Biochemist: Which surface does this nanobody cover on its target, a nuclear transport factor 2 family protein from an Actinomycetes bacterium?

The target is: MATTEAATAREAITATVQQYIDGASSGDAAKLKDAFHPDAWMFGSVGGQRMDMPITQMIDLVVEQPLGSGGAYEARITSIEQEGDAATVRLEETGAWGSVSFVDFFSLAQIDGSWKIVGKTFVHTGGELPGT

The starting binder is: QVKLEESGGGLVQAGRSLRLSCAASEHLLNISAMGWFRQAPGKERESVAVILILAGITSYADSVKGRFTISRDNAKKTLYLQMNSLKPEDTAVYYCAARRSVRSDSYSWGQGTQVTVSS

Computed backbone of the complex, before any changes:
């Protein structure tokens, strides 16, 4: 088990990623902005198509089209690696827009006393977009 | 700006069907929403059907609910409008429209395709 300081950091990192999970599920812009550094970027693909954009654009899309809109969205942190003021998190998402699955890799930094996601990479691992 | 080109319009008898197509110049996942709008002579342009590309959420004008269906084929970069049980009041120029972002104040528009429904 990590030291008390590392355990506290792990809890704070988890809380930041939980803000993403909750914000993405409901389309809550304030939670998403709390989770991400404003200069963060997302890189990944859906169905083989690139979705590489500033996080502010991702937030706009998710607010209009919440991942939880199909009623089946779930997410699970599968790993956290942390060293000092830097971290990475692996997140599994299922049921996005009802049936789409992703794996996300977050890069985080502690900036001015709070943990922020500064980068998101992701891959589409299952399911098809609805209405196609 | 995404380029849009409509097709499938024409003259049709009331009660019959038409399917409109809209070819986009880029893959649809770069687009947050697409839709069909129409303008009859002497009237303002009105929304007919809109689809949110990721979530697949659709909305329809009350006058077309149950008769019209919006759909798309991402691989073909194409948006569709299936128009069933057509009525003379559906006569209009139909426009395909797309916006890249929720924050965009402007849609990209096609040139339009005429649909004329005769009794």
């Amino acid at each position: 088990m990590a030291t008390t300081e590392a355990a506290t950091a792990r809890e704070a990192i988890t809380a930041t990623v939980q803000q993403y999970i909750d914000g993405a599920s409901s389309g809550d812009a304030a939670k998403l902005k709390d989770a991400f550094h404003p200069d963060a970027w997302m890189f990944g693909s859906v169905g083989g198509q690139r979705m590489d954009m500033p996080i502010t654009q991702m937030i706009d899309l998710v607010v209009e089209q919440p991942l939880g809109s199909g009623g089946a969205y779930e997410a699970r942190i599968t790993s956290i690696e942390q060293e000092g003021d830097a971290a990475t998190v692996r997140l599994e998402e299922t049921g996005a827009w009802g049936s789409v699955s992703f794996v996300d890799f977050f890069s985080l930094a502690q900036i001015d006393g709070s943990w922020k996601i500064v980068g998101k990479t992701f891959v589409h691992t299952g399911g098809e977009l609805p209405g196609t | 700006q995404v380029k849009l080109e409509e097709s499938g319009g024409g003259l049709v008898q009331a009660g019959r069907s038409l399917r409109l197509s809209c070819a986009a110049s880029e893959h649809l996942l770069n687009i947050s929403a697409m839709g069909w709008f129409r303008q009859a002579p002497g009237k303002e342009r009105e929304s007919v059907a809109v689809i949110l590309i990721l979530a697949g959420i659709t909305s329809y004008a009350d006058s077309v609910k149950g008769r019209f269906t919006i759909s798309r084929d991402n691989a073909k970069k194409t948006l569709y409008l299936q128009m069933n049980s057509l009525k003379p009041e559906d006569t209009a120029v139909y426009y395909c429209a797309a916006r890249r972002s929720v924050r965009s104040d402007s849609y990209s528009w096609g040139q339009g395709t005429q649909v004329t429904v005769s009794s």

Structural biologist: It covers a hydrophobic patch including target V46, M51, L61 and W97, the acidic helix residues D60 and E64, the following loop residue Q65, and the C-terminal tail. Numbering is sequential along each chain, with no antibody scheme. All the structures and binding effects here are computed, not measured.

Biochemist: What does V102R+R103S do in CDR3?

Structural biologist: Predicted affinity holds about steady, so the start remains the current lead. Arginine at 102 lies against target E64, as valine does. Serine at 103 gives up a salt bridge to target D60 but removes a positive charge near target K33, and those effects may cancel.

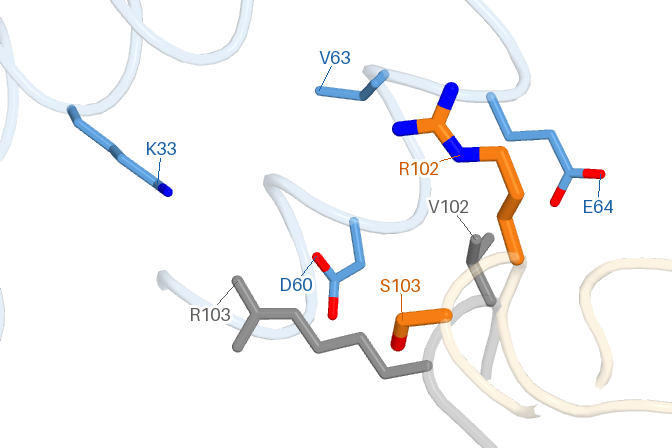
V102R+R103S near target K33, D60 and E64, with old side chains gray, new ones orange and target residues blue. The close-ups each come from a single predicted structure, whose polar contacts are dashed; a bond that most other predictions lack is treated as absent in the text.

Biochemist: And S32G+V102K+R103S?

Structural biologist: Predicted affinity rises, and this becomes the current lead. In CDR1, glycine keeps the backbone hydrogen bond to target Q65. Lysine packs against target E64 and adds a backbone hydrogen bond to it, while position 103 again sheds both salt bridge and repulsion. Lysine plausibly suits the acidic helix, but its contribution isn't isolated.

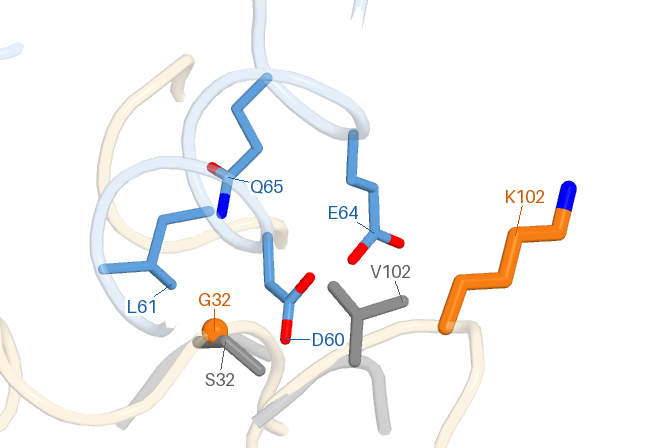
S32G+V102K beside target D60, L61, E64 and Q65.

Biochemist: How does G32Q+R100L fare on that background?

Structural biologist: It scores below the current lead. Glutamine adds hydrogen bonds to target D60 and E64 and packs against the helix, while leucine loses arginine's faint contact with target L61. Binder I53 and K102 lose backbone hydrogen bonds, so the added bulk may shift neighbouring loops.

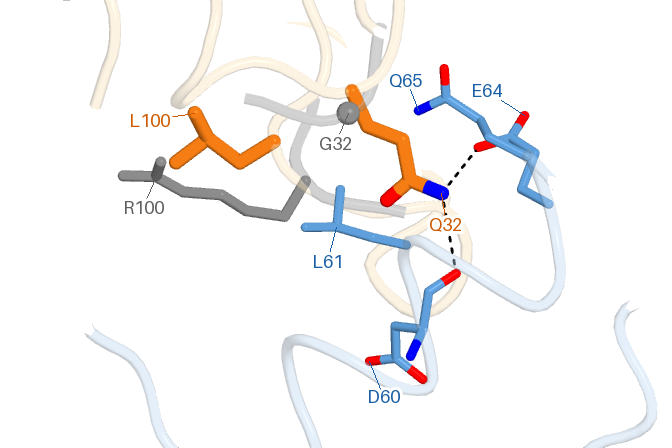
G32Q+R100L with target D60, L61, E64 and Q65.

Biochemist: What about L29P+G56L+S101D, an edit in each CDR?

Structural biologist: Predicted affinity falls sharply, and there is no reliable pose to inspect. In the current lead, binder L29 rests on target V46, Q49, M51 and L129, G56 grazes target P130, and S101 meets target D60. Lost packing, crowding at the tail or repulsion between aspartates could each contribute.

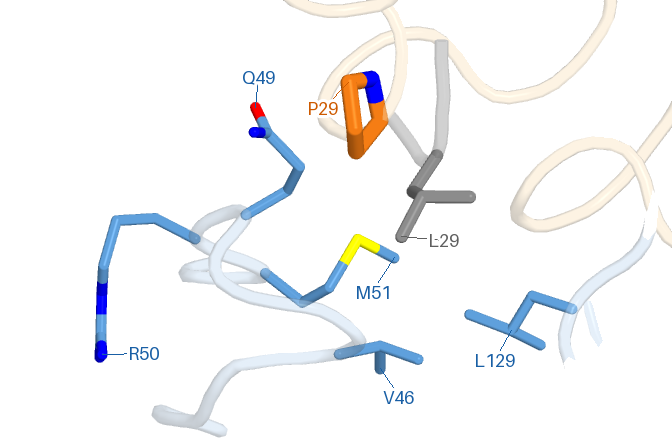
L29P with target V46, Q49, M51 and L129.

Biochemist: And L54G+G56T, both in CDR2?

Structural biologist: That mutant is far less likely to bind, by the model, and cannot be placed with confidence. Binder L54 ordinarily sits among target M51, L61, Q65 and W97. Glycine would leave that largely hydrophobic patch uncovered, though threonine near target P130 may also cost something.

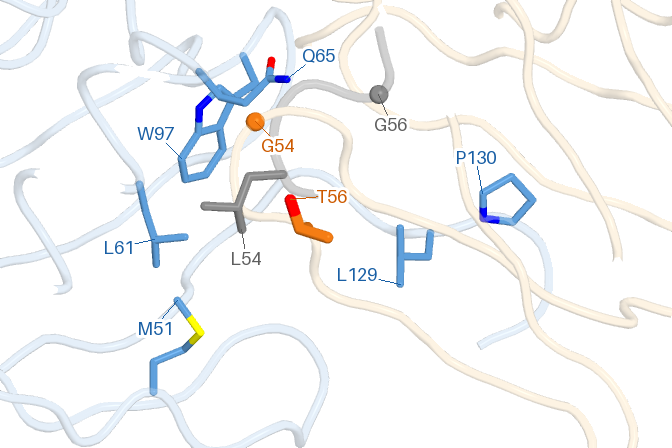
L54G+G56T with target M51, L61, W97 and P130.

Biochemist: What happens with L54V+R99Y+S101D?

Structural biologist: Predicted affinity decreases greatly, again with an uncertain pose. Valine has less reach into the hydrophobic patch, tyrosine cannot keep binder R99's salt bridge to target E64, and aspartate brings a negative charge toward target D60. These possible causes can't be separated.

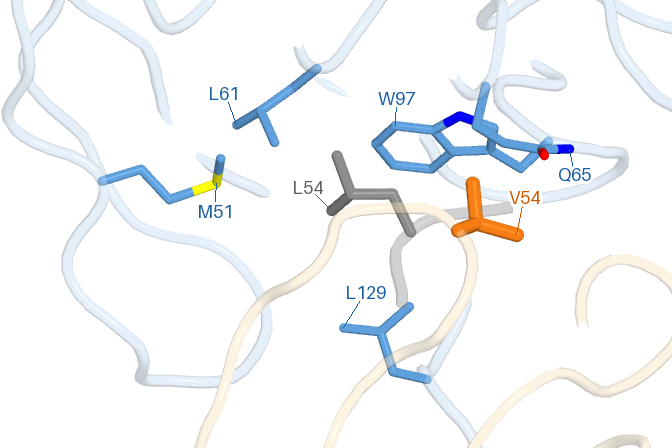
L54V with target M51, L61, Q65 and W97.

Biochemist: How about L29T+R99G?

Structural biologist: The pair is predicted to be harmless, but the current lead stays. Threonine retains packing with target V46, Q49 and M51, though not L129. Glycine loses the salt bridge to target E64, while binder R100 and S101 gain packing on the helix. That bridge seems dispensable in this setting.

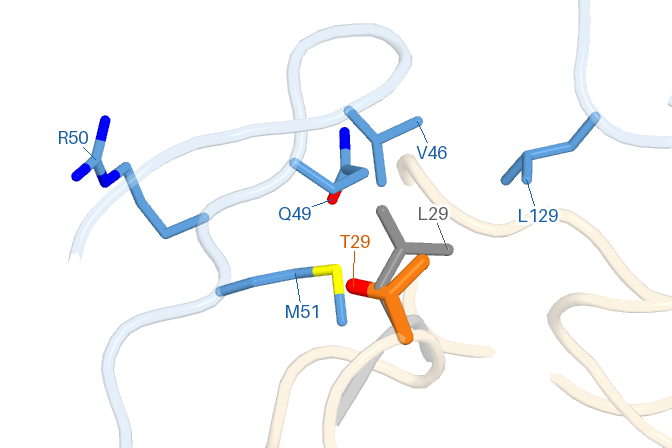
L29T beside target V46, Q49, M51 and L129.

Biochemist: What does G32S+S101G give?

Structural biologist: It scores about level with the current lead and isn't kept. The restored serine hydrogen-bonds to target E64 and Q65. Glycine at 101 loosens contact with target D60, which binder S103 now bonds to. Extra hydrogen bonds may bring little because polar groups must give up water to make them.

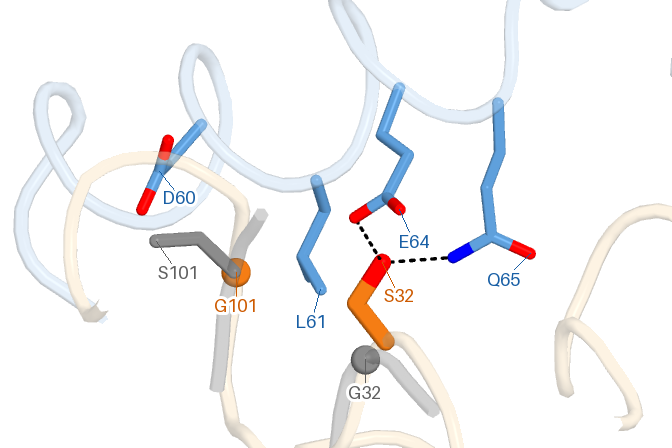
G32S+S101G near target D60, E64 and Q65.

Biochemist: And L52I+K102R?

Structural biologist: This mutant scores far below the current lead, with no dependable pose. Binder L52, in CDR2, ordinarily lies against target E64 and Q65, and binder K102 also meets E64. Arginine at 102 is tolerated in V102R+R103S, so I suspect isoleucine's branching near the backbone, though the backgrounds differ.

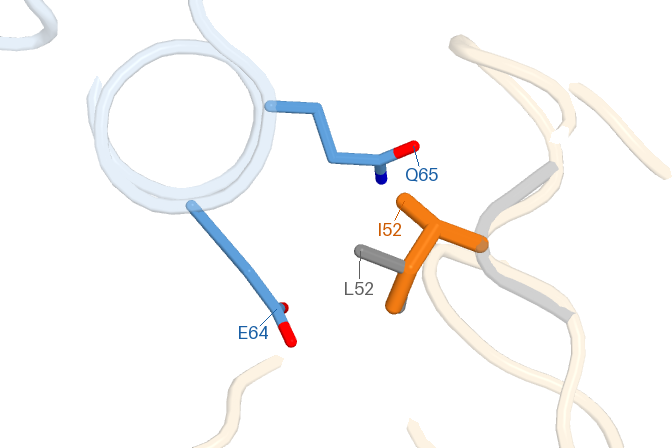
L52I laid onto the current lead's pose, beside target E64 and Q65.

Biochemist: What comes of I31L+R100Y+S101G?

Structural biologist: Predicted affinity increases, and all three edits enter the current lead. Position 31 only brushes target L61 before and after, position 100 trades a faint contact with target L61 for one with Q57, and glycine gives up packing on target D60. Binder K102 also loses its backbone bond to target E64. The contacts don't explain this gain.

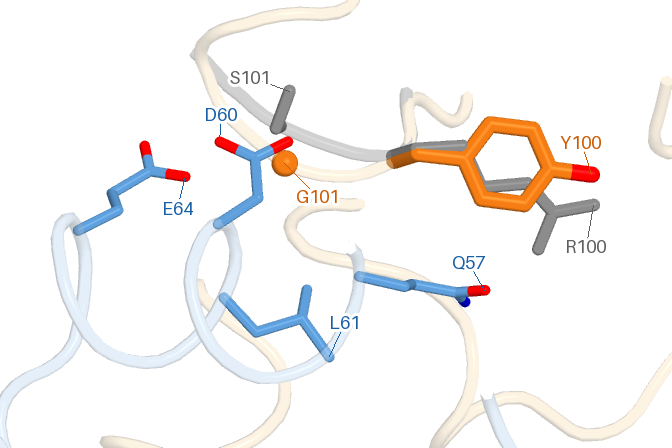
R100Y+S101G with target Q57, D60, L61 and E64.

Biochemist: From there, what about L54F+G101T+K102F?

Structural biologist: Together they are predicted to be harmful. Phenylalanine at 54 keeps leucine's contacts and adds packing on target Q65 and L129, and threonine meets target L61. But position 102 leaves target D60 and E64 for Q57, and binder L29 loses target M51. Removing lysine from the acidic helix may outweigh the added packing.

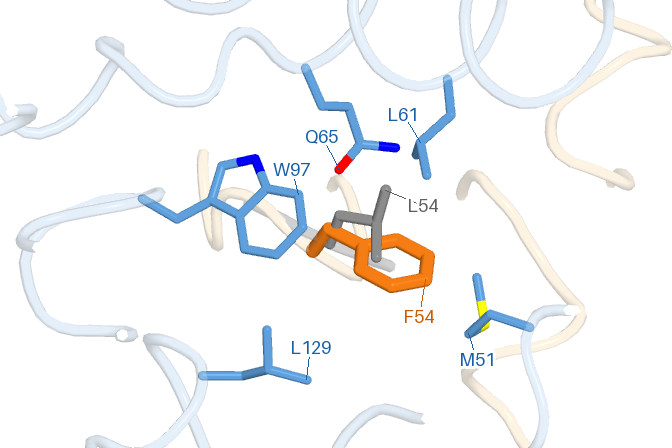
L54F among target M51, L61, Q65, W97 and L129.

Biochemist: How does I53V+G101F+S104T compare?

Structural biologist: Predicted affinity is essentially unchanged, so the current lead stands. Valine gains a backbone bond to target Q65, phenylalanine spreads over target Q57, D60 and L61, and position 104 still just skims target D60. Binder L29 loses target V46 and M51, perhaps offsetting those gains.

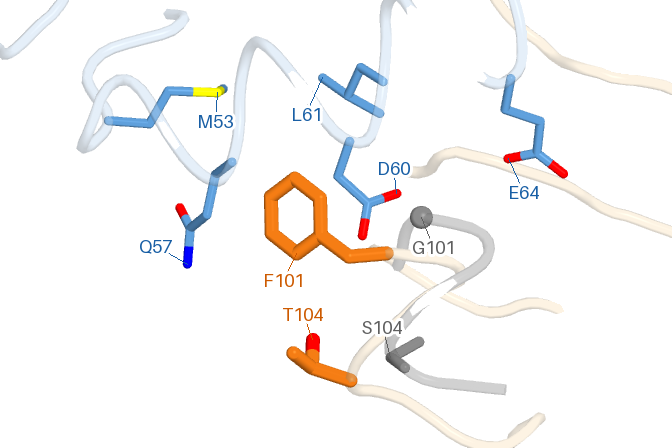
G101F+S104T near target Q57, D60 and L61.

Biochemist: And L29V+I53Y+G56L?

Structural biologist: By the model, it is much less likely to bind, and its placement is unresolved. Valine shortens a side chain that packs on target V46, Q49 and M51. The other edits add bulk where the binder only grazes target Q65 and P130, possibly disturbing CDR2.

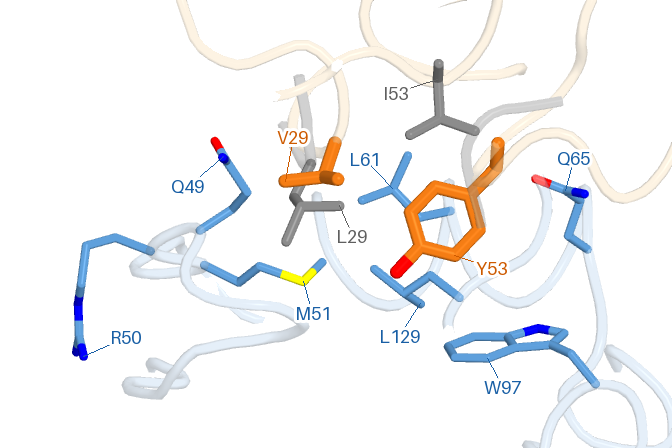
L29V+I53Y with target Q49, M51, L61 and Q65.

Biochemist: What does I57T+D105G do?

Structural biologist: The pair is predicted to be helpful and joins the current lead. Neither position, in CDR2 and CDR3 respectively, makes lasting contact with the target before or after. However, binder S104 gains hydrogen bonds to target D60. Removing aspartate might let CDR3 settle against the acidic helix, though the threonine could matter too.

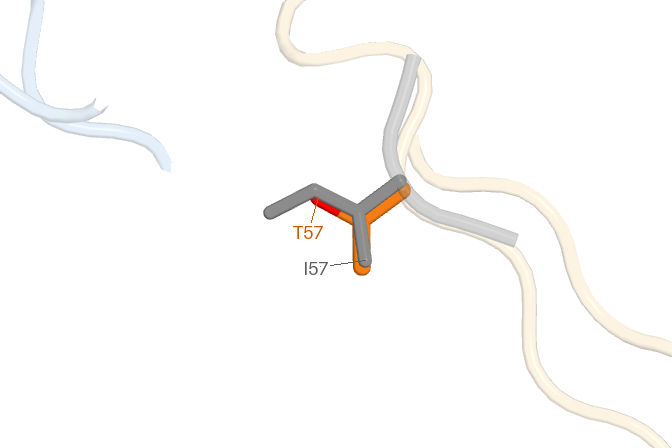
I57T, with no target residue close enough to be drawn.

Biochemist: What about H27D+G56Y?

Structural biologist: Predicted affinity falls. Position 27, in CDR1, stays at the fringe of target Q49 and R50. Tyrosine packs on target P130 and G131, where glycine hardly reaches, but the binder's framework residue R72 loses its hydrogen bond to the G131 backbone. That may be a poor exchange.

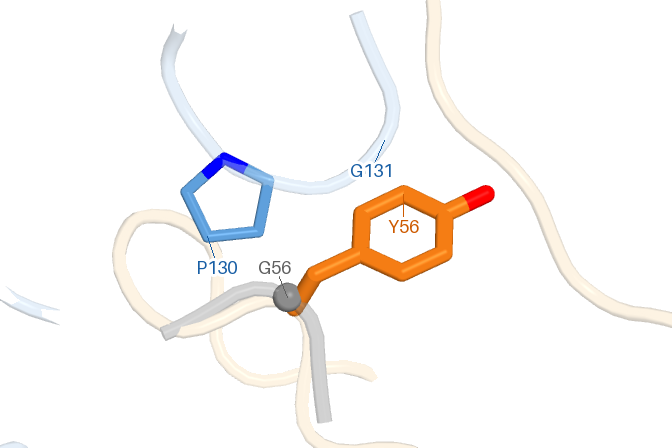
G56Y beside target P130 and G131.

Biochemist: And N30P+Y100F?

Structural biologist: It is about as likely to bind, by the model, and isn't adopted. Proline swaps a backbone hydrogen bond to target Q57 for packing on target M51. Phenylalanine, like tyrosine, only brushes target Q57, suggesting the hydroxyl matters little.

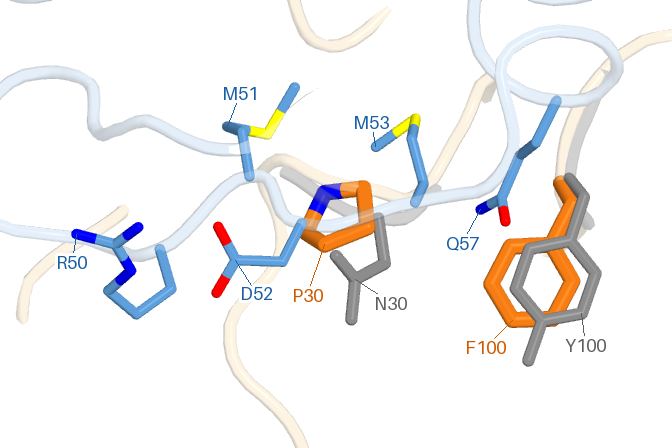
N30P+Y100F near target M51, M53 and Q57.

Biochemist: How does K102T+S104T+S106K fare?

Structural biologist: It scores on a par with the current lead, which stays. Binder positions 102 to 104 lose their hydrogen bonds to target D60, packing on target E64 fades, and position 106 still makes no stable contact. The contacts don't explain this tolerance, though the loop does keep its net charge.

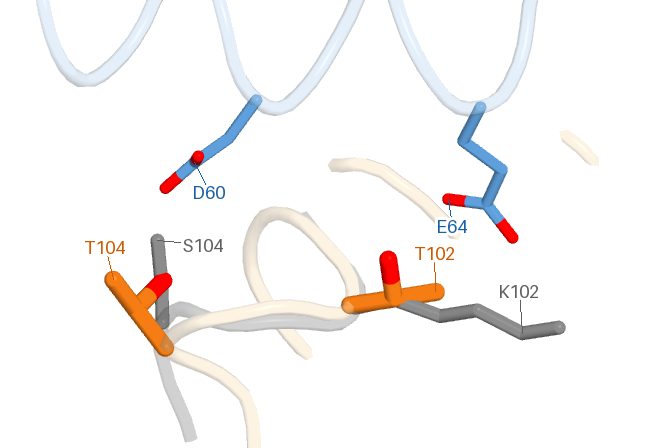
K102T+S104T beside target D60 and E64.

Biochemist: Which design comes out best overall?

Structural biologist: The one carrying I31L+S32G+I57T+R100Y+S101G+V102K+R103S+D105G. It scores far above the start, and its interface is confidently predicted.

Its sequence is: QVKLEESGGGLVQAGRSLRLSCAASEHLLNLGAMGWFRQAPGKERESVAVILILAGTTSYADSVKGRFTISRDNAKKTLYLQMNSLKPEDTAVYYCAARYGKSSGSYSWGQGTQVTVSS

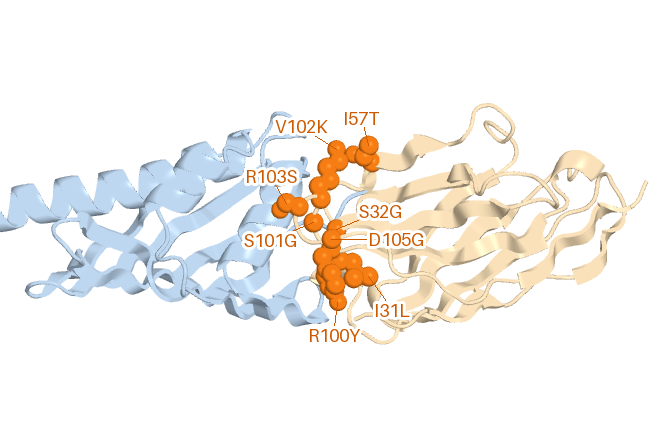
The whole final complex, with the target pale blue, the binder pale orange and side chains that differ from the start as orange spheres.

Biochemist: So what does this target want from a binder?

Structural biologist: The predictions favor moderately sized side chains on the hydrophobic patch: leucine at binder 54 against target M51, L61 and W97, and leucine, or perhaps threonine, at 29 against target V46, Q49 and M51. Target Q65 takes packing from binder L52 and backbone hydrogen bonds from G32, L54 and A55. Glycine or serine suits position 32, and binder R72 holds the backbone of the target's tail.

Along the acidic helix, they favor a CDR3 with small residues and some positive charge. Binder R99 pairs with target E64, and K102, S103 and S104 hydrogen-bond to target D60, although mutants lacking either the bridge or those bonds score about the same.

They argue against shrinking binder 54, replacing G56, and putting isoleucine at 52 or aspartate at 101, with the caution that each was changed alongside other edits. They also give no steady reward for more contacts: several mutants add packing or hydrogen bonds without any rise in predicted affinity.